# A Helical Minibinder for N-acetyltransferase GCN5

The target was N-acetyltransferase GCN5: MKNLNLLINKLYSKNHNEAYKTFLFLENESLKSNITYCFFDSFLEMIDNENSYIRTRGLLLISANAQWDIDNKIEINIDSILSHIVDKKPSVSRMFIKSIPNITKYKENLINRIKMELSNADISIYNNNMKPLVEKDINDTLSNIS

The starting minibinder was: DEELREDLDDLEDLLTIYIREIARKERDPEFTAEVVEMVDRVVSKARSSPDARFRDRGETLLREFRKLEPLERALDQ

This is the structural model for those sequences.
């Protein structure tokens, strides 16, 4: 991989398979090293996108960079990031909630705030198919974080 | 009609999560059971629809799910 800027741009590709394969590669690299951390502000921009797939990619790349976040950008943007615990699209909520242990593992000072948001999440906005699944993810994640 | 559209949207969302779990080799048997149950229920509803668009969408999602079965079995090896 020779140009990270090109890969970051591919996260927005209209070719869904291309964007998703690029995301999976970048997420995996971010869990191993700080190579994508310089694009953290780009990931923050993605979480406001109208496209739910782009929001999910941004959230998961933010979570994957938690251990590298020496500038405390997660804490600075915590309200915006945690609002996606109850994203309007339940699949975004589920993916983000499942990634939260990546954040709490390295951001001990945020654990109590995150537990509060998980415990107080208003999931009544989701339909009967998805509400129990989101609730299960919240409870599982609460059990997994210290 | 509107209920079926929501069911198909929910199934598609569930499949996007499932695909990521298989790609990451992080399969959870309890979540796999969720996916199988929703595929069976929603595809059955879609096949009964008088609207060909819903029938076609159901078959597309079933085909995508079935492509994942061999990959999932490989993870059990």

All structures and binding effects described here came from computation, not from measurement.

## Along the first helix

The mutant D13N+L14M decreased predicted affinity relative to the starting design, which remained the baseline. Binder D13 had formed a salt bridge with target K89 and rested against target S91, whereas L14 only grazed target R94 and L133. Neutralizing the aspartate plausibly cost an attraction, but the mutant could not be placed reliably, and the two effects could not be separated.

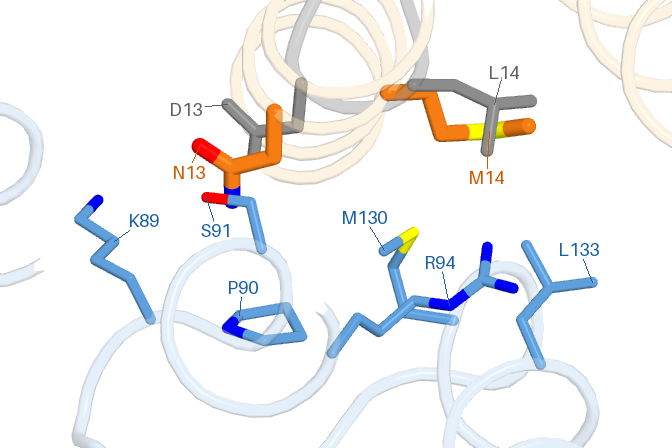
D13N+L14M near target K89, S91 and R94, with old side chains in gray, new ones in orange and target residues in blue. Each close-up shows one of several predicted models, with close polar atoms joined by dashes; the description keeps to bonds found in a majority of the models.

D10N+E21D was also predicted to diminish binding. Binder D10 had hydrogen-bonded to target N127 and N129 while lying against M130, and binder E21 just reached target K98. Asparagine is a weaker hydrogen-bond acceptor than aspartate, which may have mattered, although no dependable structure showed the new contacts.

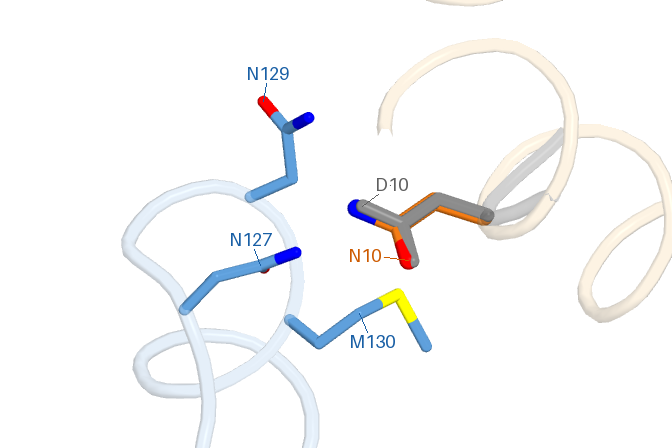
D10N, overlaid on the earlier pose, beside target N127, N129 and M130.

With I19K+F31M, predicted affinity increased, and both replacements entered the baseline. Binder K19 lay against target Y20 as the isoleucine had, a role open to lysine because of its long hydrocarbon stem. Binder M31 brushed target R94 and K98, where phenylalanine had brushed only R94. Meanwhile, binder R20 lost contact with target M95, and binder R24 lost its salt bridge to target E27, so the contacts did not explain the gain.

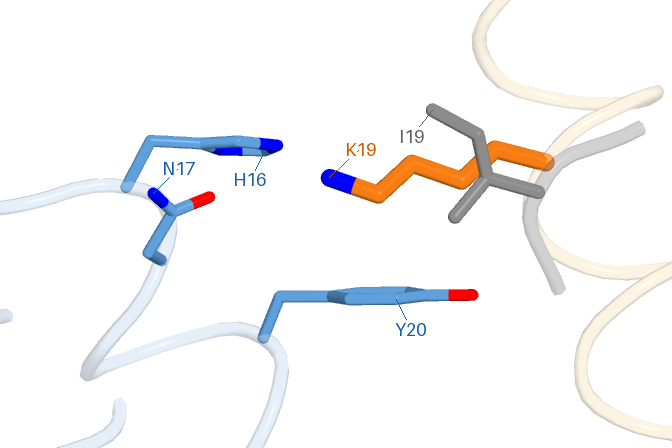
I19K beside target H16, N17 and Y20.

L14W+K19F sharply decreased predicted affinity. Large aromatic groups replaced a leucine at the edge of target R94 and L133 and a lysine resting on target Y20. Crowding was one possible cause, but the resulting complex was too uncertain to show it.

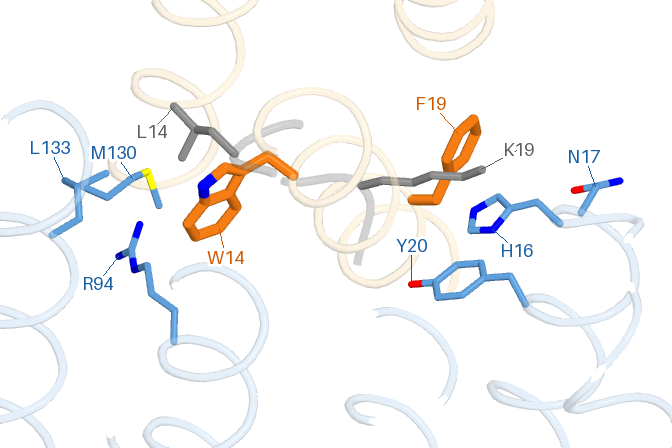
L14W+K19F with target Y20, R94, M130 and L133.

## The second helix and its neighbors

E21Q+E34R was predicted to diminish binding. Binder E34 had paired with target R94 and leaned on L133, while binder E21 lay just within reach of target K98. No trustworthy pose emerged, but an arginine facing R94 would be expected to turn attraction into repulsion.

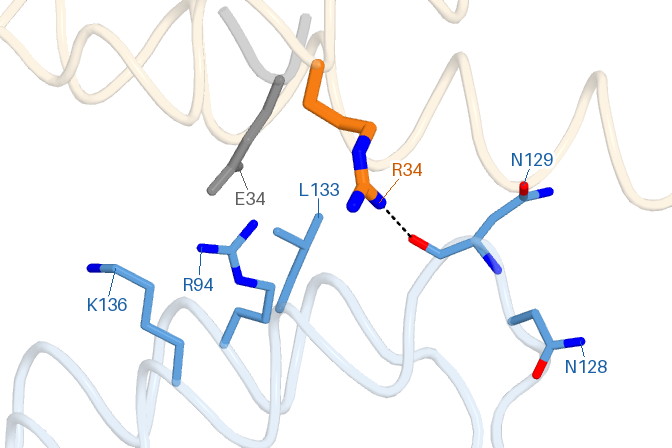
E34R near target R94, L133 and K136.

Predicted affinity decreased with L14D+M38N. Binder M38 had rested against target N129, and L14 had skimmed target R94 and L133. Neither polar replacement kept a stable contact, and the binder adopted a different pose, suggesting that one or both nonpolar side chains had helped to seat it.

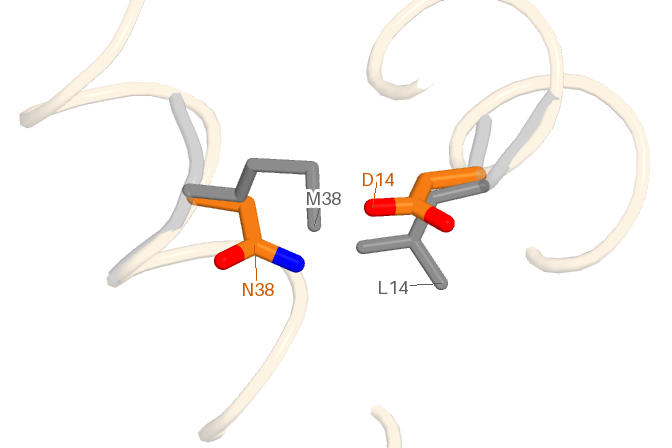
L14D+M38N, with the old binder overlaid on the new pose and no target residue close enough to draw.

For D9R+E30M, the decrease in predicted affinity was large. Methionine could not preserve the salt bridge from binder E30 to target K136, and binder R9 put a positive charge where aspartate had lightly touched target K89. Either change could have spoiled the charge match, though the mutant's position on the target was unresolved.

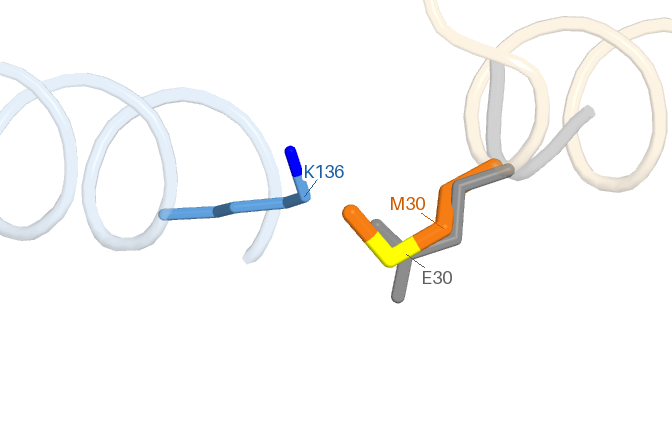
E30M, overlaid on the earlier pose, beside target K136.

## The nonpolar patch around target F23 and M95

R20Y was predicted to boost binding greatly and joined I19K+F31M in the baseline. The arginine had made a salt bridge with target E27, a backbone hydrogen bond with target Y20 and a contact with target L60. The new tyrosine instead nestled against target Y20, F23, T56 and M95. Farther along the helix, binder D13 gained hydrogen bonds to the side chain and backbone of target S91, and binder T16 gained one to target Y53. This largely nonpolar patch apparently suited an aromatic ring well enough to outweigh the lost ion pair.

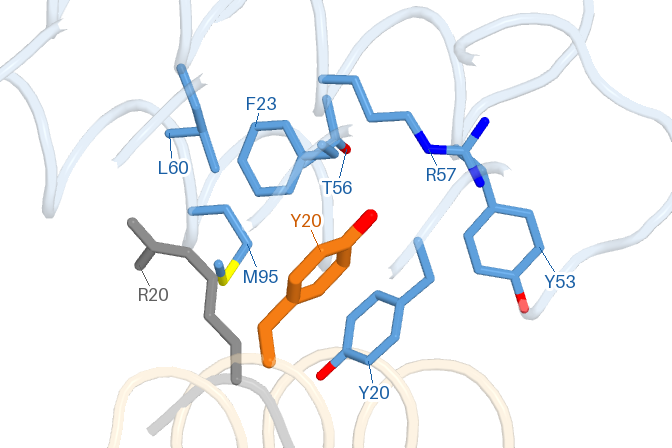
Binder R20Y among target Y20, F23, T56, L60 and M95.

D10T+Y20L greatly decreased predicted affinity against this new baseline. Binder T10 still touched target M130 but lacked the aspartate's hydrogen bonds to target N127 and N129. Binder L20 kept contact with target Y20 and M95 and added a backbone hydrogen bond to the former, yet no longer reached F23 or T56. With a polar anchor and an aromatic contact disturbed together, neither could be blamed alone.

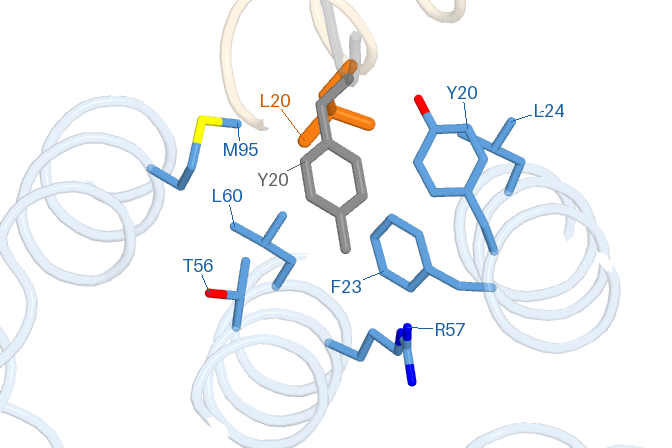
Binder Y20L among target Y20, F23, T56 and M95.

## Around target R94

T16I+E34L was predicted to diminish binding. Binder I16 still lay against target Y53, and binder L34 against target L133, but the hydrogen bond to Y53 and the salt bridge to target R94 were gone. The pose shifted, letting binder E21 pair with R94, while binder K19 lost hydrogen bonds to target H16 and Y20. Nonpolar contact seemed an incomplete substitute for the polar pairings.

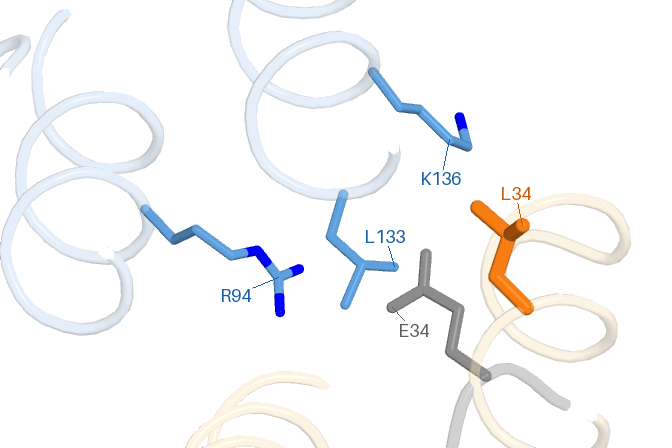
E34L beside target R94, L133 and K136.

L14N left predicted affinity essentially unchanged and was not adopted. Where leucine had made only glancing contacts, asparagine hydrogen-bonded to target R94 and settled against M130. However, the hydrogen bonds from binder D13 to target S91 and from binder T16 to target Y53 disappeared, perhaps cancelling the local gain.

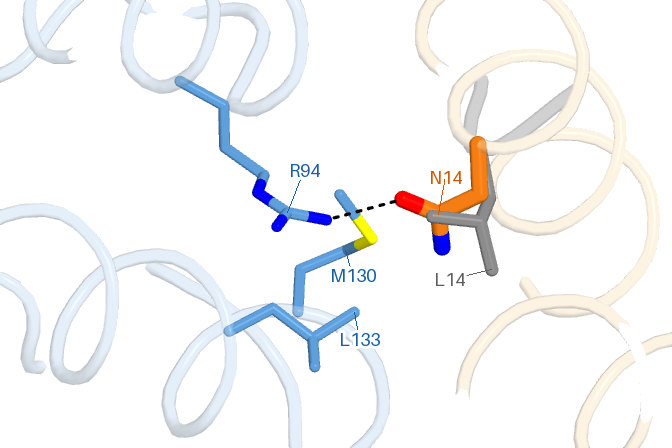
L14N near target R94, M130 and L133.

With L14Q+D28E, predicted affinity decreased steeply. Binder Q14 also hydrogen-bonded to target R94, though without the asparagine's contact with M130, and E28 in the binder's loop lost the aspartate's faint contact with target K98. Hydrogen bonds to target H16, Y53 and the S91 backbone vanished as well. A new bond to R94 was evidently no guarantee of a better interface.

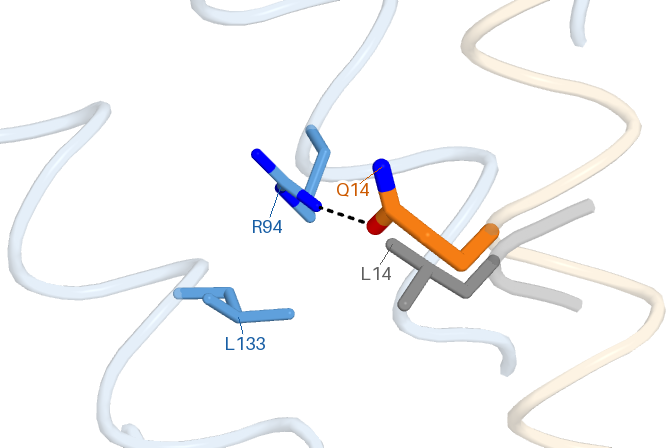
L14Q beside target R94 and L133.

## Charged contacts across the interface

A23V+R24M decreased predicted affinity. Binder A23 had touched target Y20 and L24, and in this baseline binder R24 formed a salt bridge with target E27. Both new side chains rested only on target L24. Binder Y20 picked up a hydrogen bond to E27, but that apparently did not repay the loss of the salt bridge and of hydrogen bonds to target S91 and Y53.

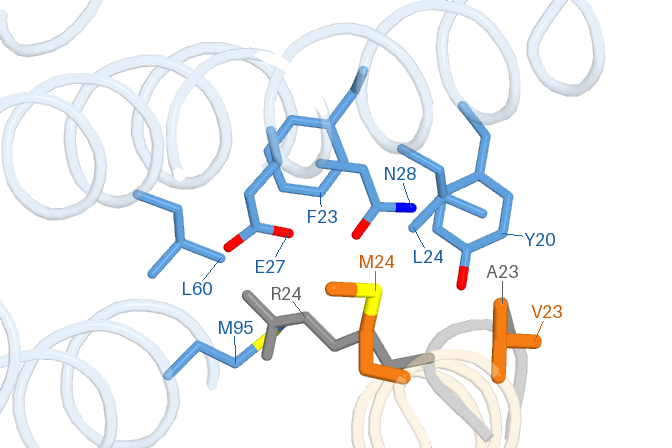
A23V+R24M near target Y20, L24 and E27.

E34K was predicted to diminish binding severely. The lysine preserved contact with target L133 but could not pair with target R94, and a new salt bridge between binder D28 and target K136 came alongside lost hydrogen bonds to target S91 and H16. This single replacement supported what the mutants containing E34R and E34L had only suggested: the position favored a negative charge.

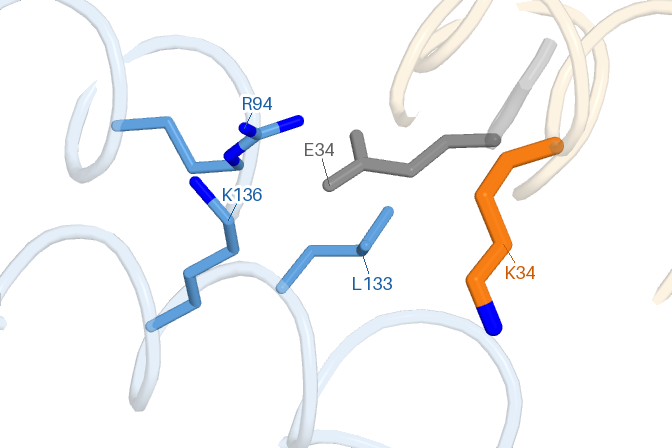
E34K with target R94, L133 and K136.

A large decrease in predicted affinity followed D7K+R24W. Binder D7 had hydrogen-bonded to target N129, and binder R24 had paired with target E27. Reversing one charge and exchanging the other for a bulky ring probably disrupted both interactions, but no reliable pose was available to confirm this.

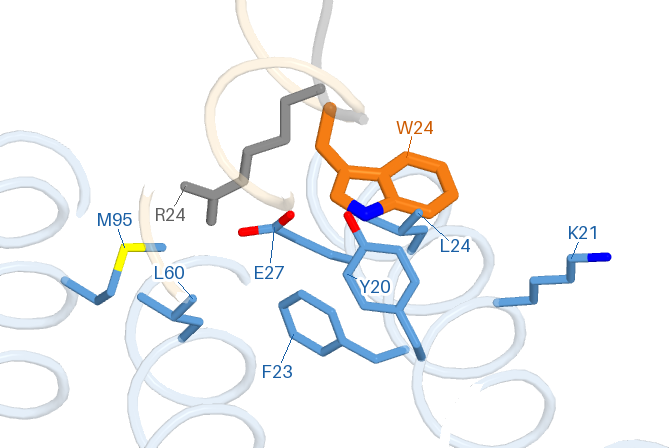
R24W, overlaid on the earlier pose, near target F23, L24 and E27.

## Packing near target S91, N129 and L133

I17W made little difference to predicted affinity, so the baseline kept isoleucine. That residue had fitted against target S91, R94 and M95, whereas tryptophan retained only S91 and R94. Binder Y20 gained a hydrogen bond to target R57, but binder D13 lost its salt bridge to target K89, and binder K25 approached the similarly charged target K98. The larger ring seemed to be accommodated through offsetting changes.

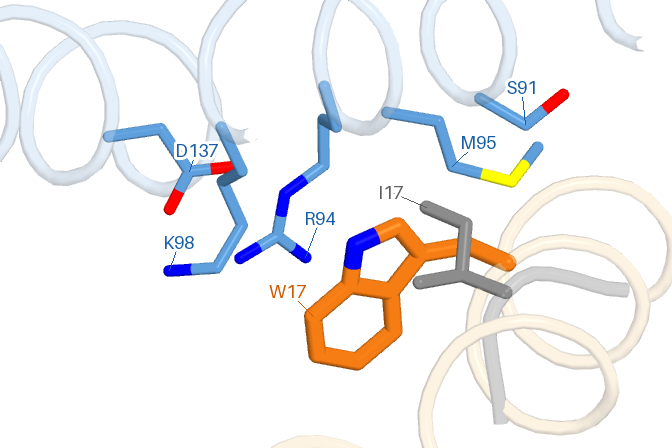
I17W among target S91, R94, M95 and K98.

M38Y strongly decreased predicted affinity. Tyrosine lay against target N129 just as methionine had, but binder D7 lost its hydrogen bond to that residue and binder D10 lost its close packing there. Binder D13 also released the backbone of target S91. The rigid ring may have displaced neighbors that the flexible methionine left undisturbed.

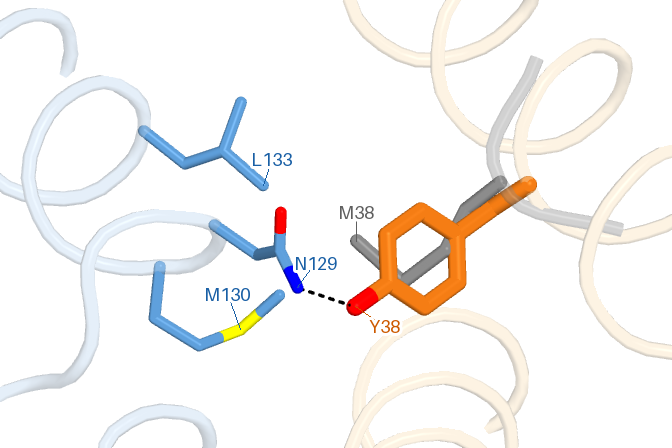
M38Y beside target N129, M130 and L133.

L14Y, too, was predicted to diminish binding greatly. Unlike the loosely engaged leucine, tyrosine pressed against target R94 and L133 and hydrogen-bonded to R94. Yet the salt bridge from binder E34 to R94 disappeared, as did the hydrogen bond from binder K19 to target H16. The tyrosine plausibly made its contacts at the expense of a more valuable ion pair.

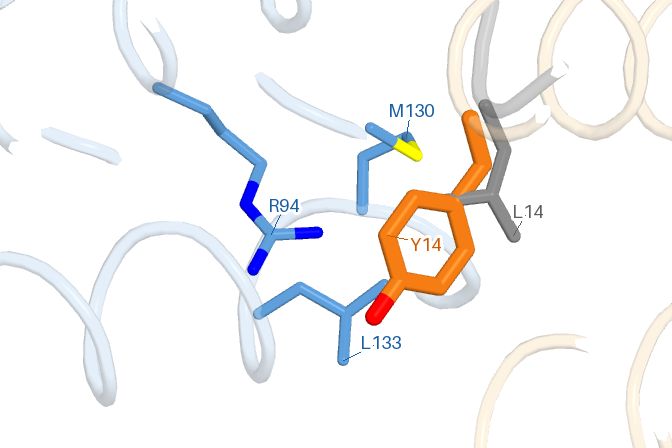
L14Y with target R94, M130 and L133.

## Beside target E27 and N28

With I22V+R24K, predicted affinity increased greatly, and both replacements were kept. Binder K24 maintained the arginine's salt bridge to target E27 and added a hydrogen bond to target N28, while neither residue at binder position 22 made lasting contact with the target. Binder Y20 exchanged its contact with target Y20 for one with L24 and a hydrogen bond to E27, and binder D13 reached target M130, although hydrogen bonds to target Y53 and H16 were lost. Lysine's compact charged tip may have suited this site better, but an indirect contribution from valine could not be excluded.

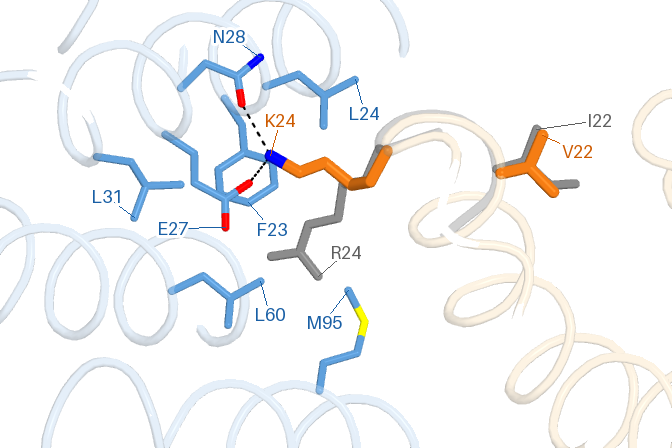
I22V+R24K near target L24, E27 and N28.

## The interface as a whole

The best design combined I19K+R20Y+I22V+R24K+F31M, with a confidently modelled interface and much higher predicted affinity than the start: DEELREDLDDLEDLLTIYKYEVAKKERDPEMTAEVVEMVDRVVSKARSSPDARFRDRGETLLREFRKLEPLERALDQ

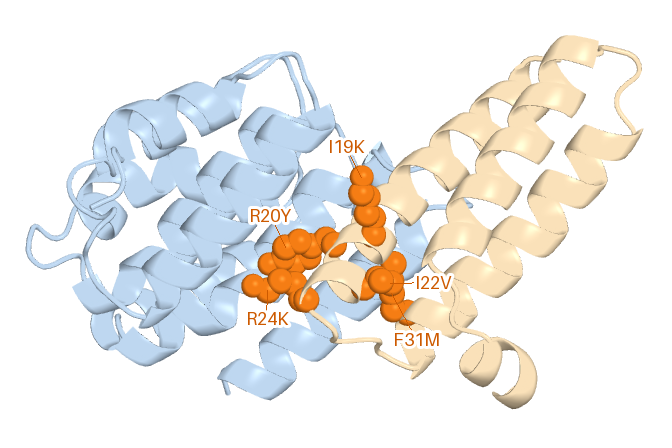
The whole final complex, with the target in pale blue, the binder in pale orange and side chains that differ from the start as orange spheres.

The predictions favored a binder with an aromatic contact flanked by well-matched charges. Tyrosine at binder position 20, covering target F23, L24, L60 and M95, had the clearest support. Lysine at 24, facing target E27 and N28, and lysine at 19, against target Y20, were each favored as part of a pair of replacements. Elsewhere, the models preferred acidic binder residues: D7 and D10 at the target loop bearing N127 and N129, D13 beside target K89 and S91, E30 against target K136 and, on the most direct evidence, E34 against target R94. Binder T16, I17, A23 and M38 supplied the surrounding packing.

The predictions disfavored mutants that neutralized or reversed those acids, removed the positive charge at binder position 24, or placed tyrosine at 14 or 38. Extra contacts from position 14 brought no predicted benefit when established hydrogen bonds or salt bridges were lost in exchange.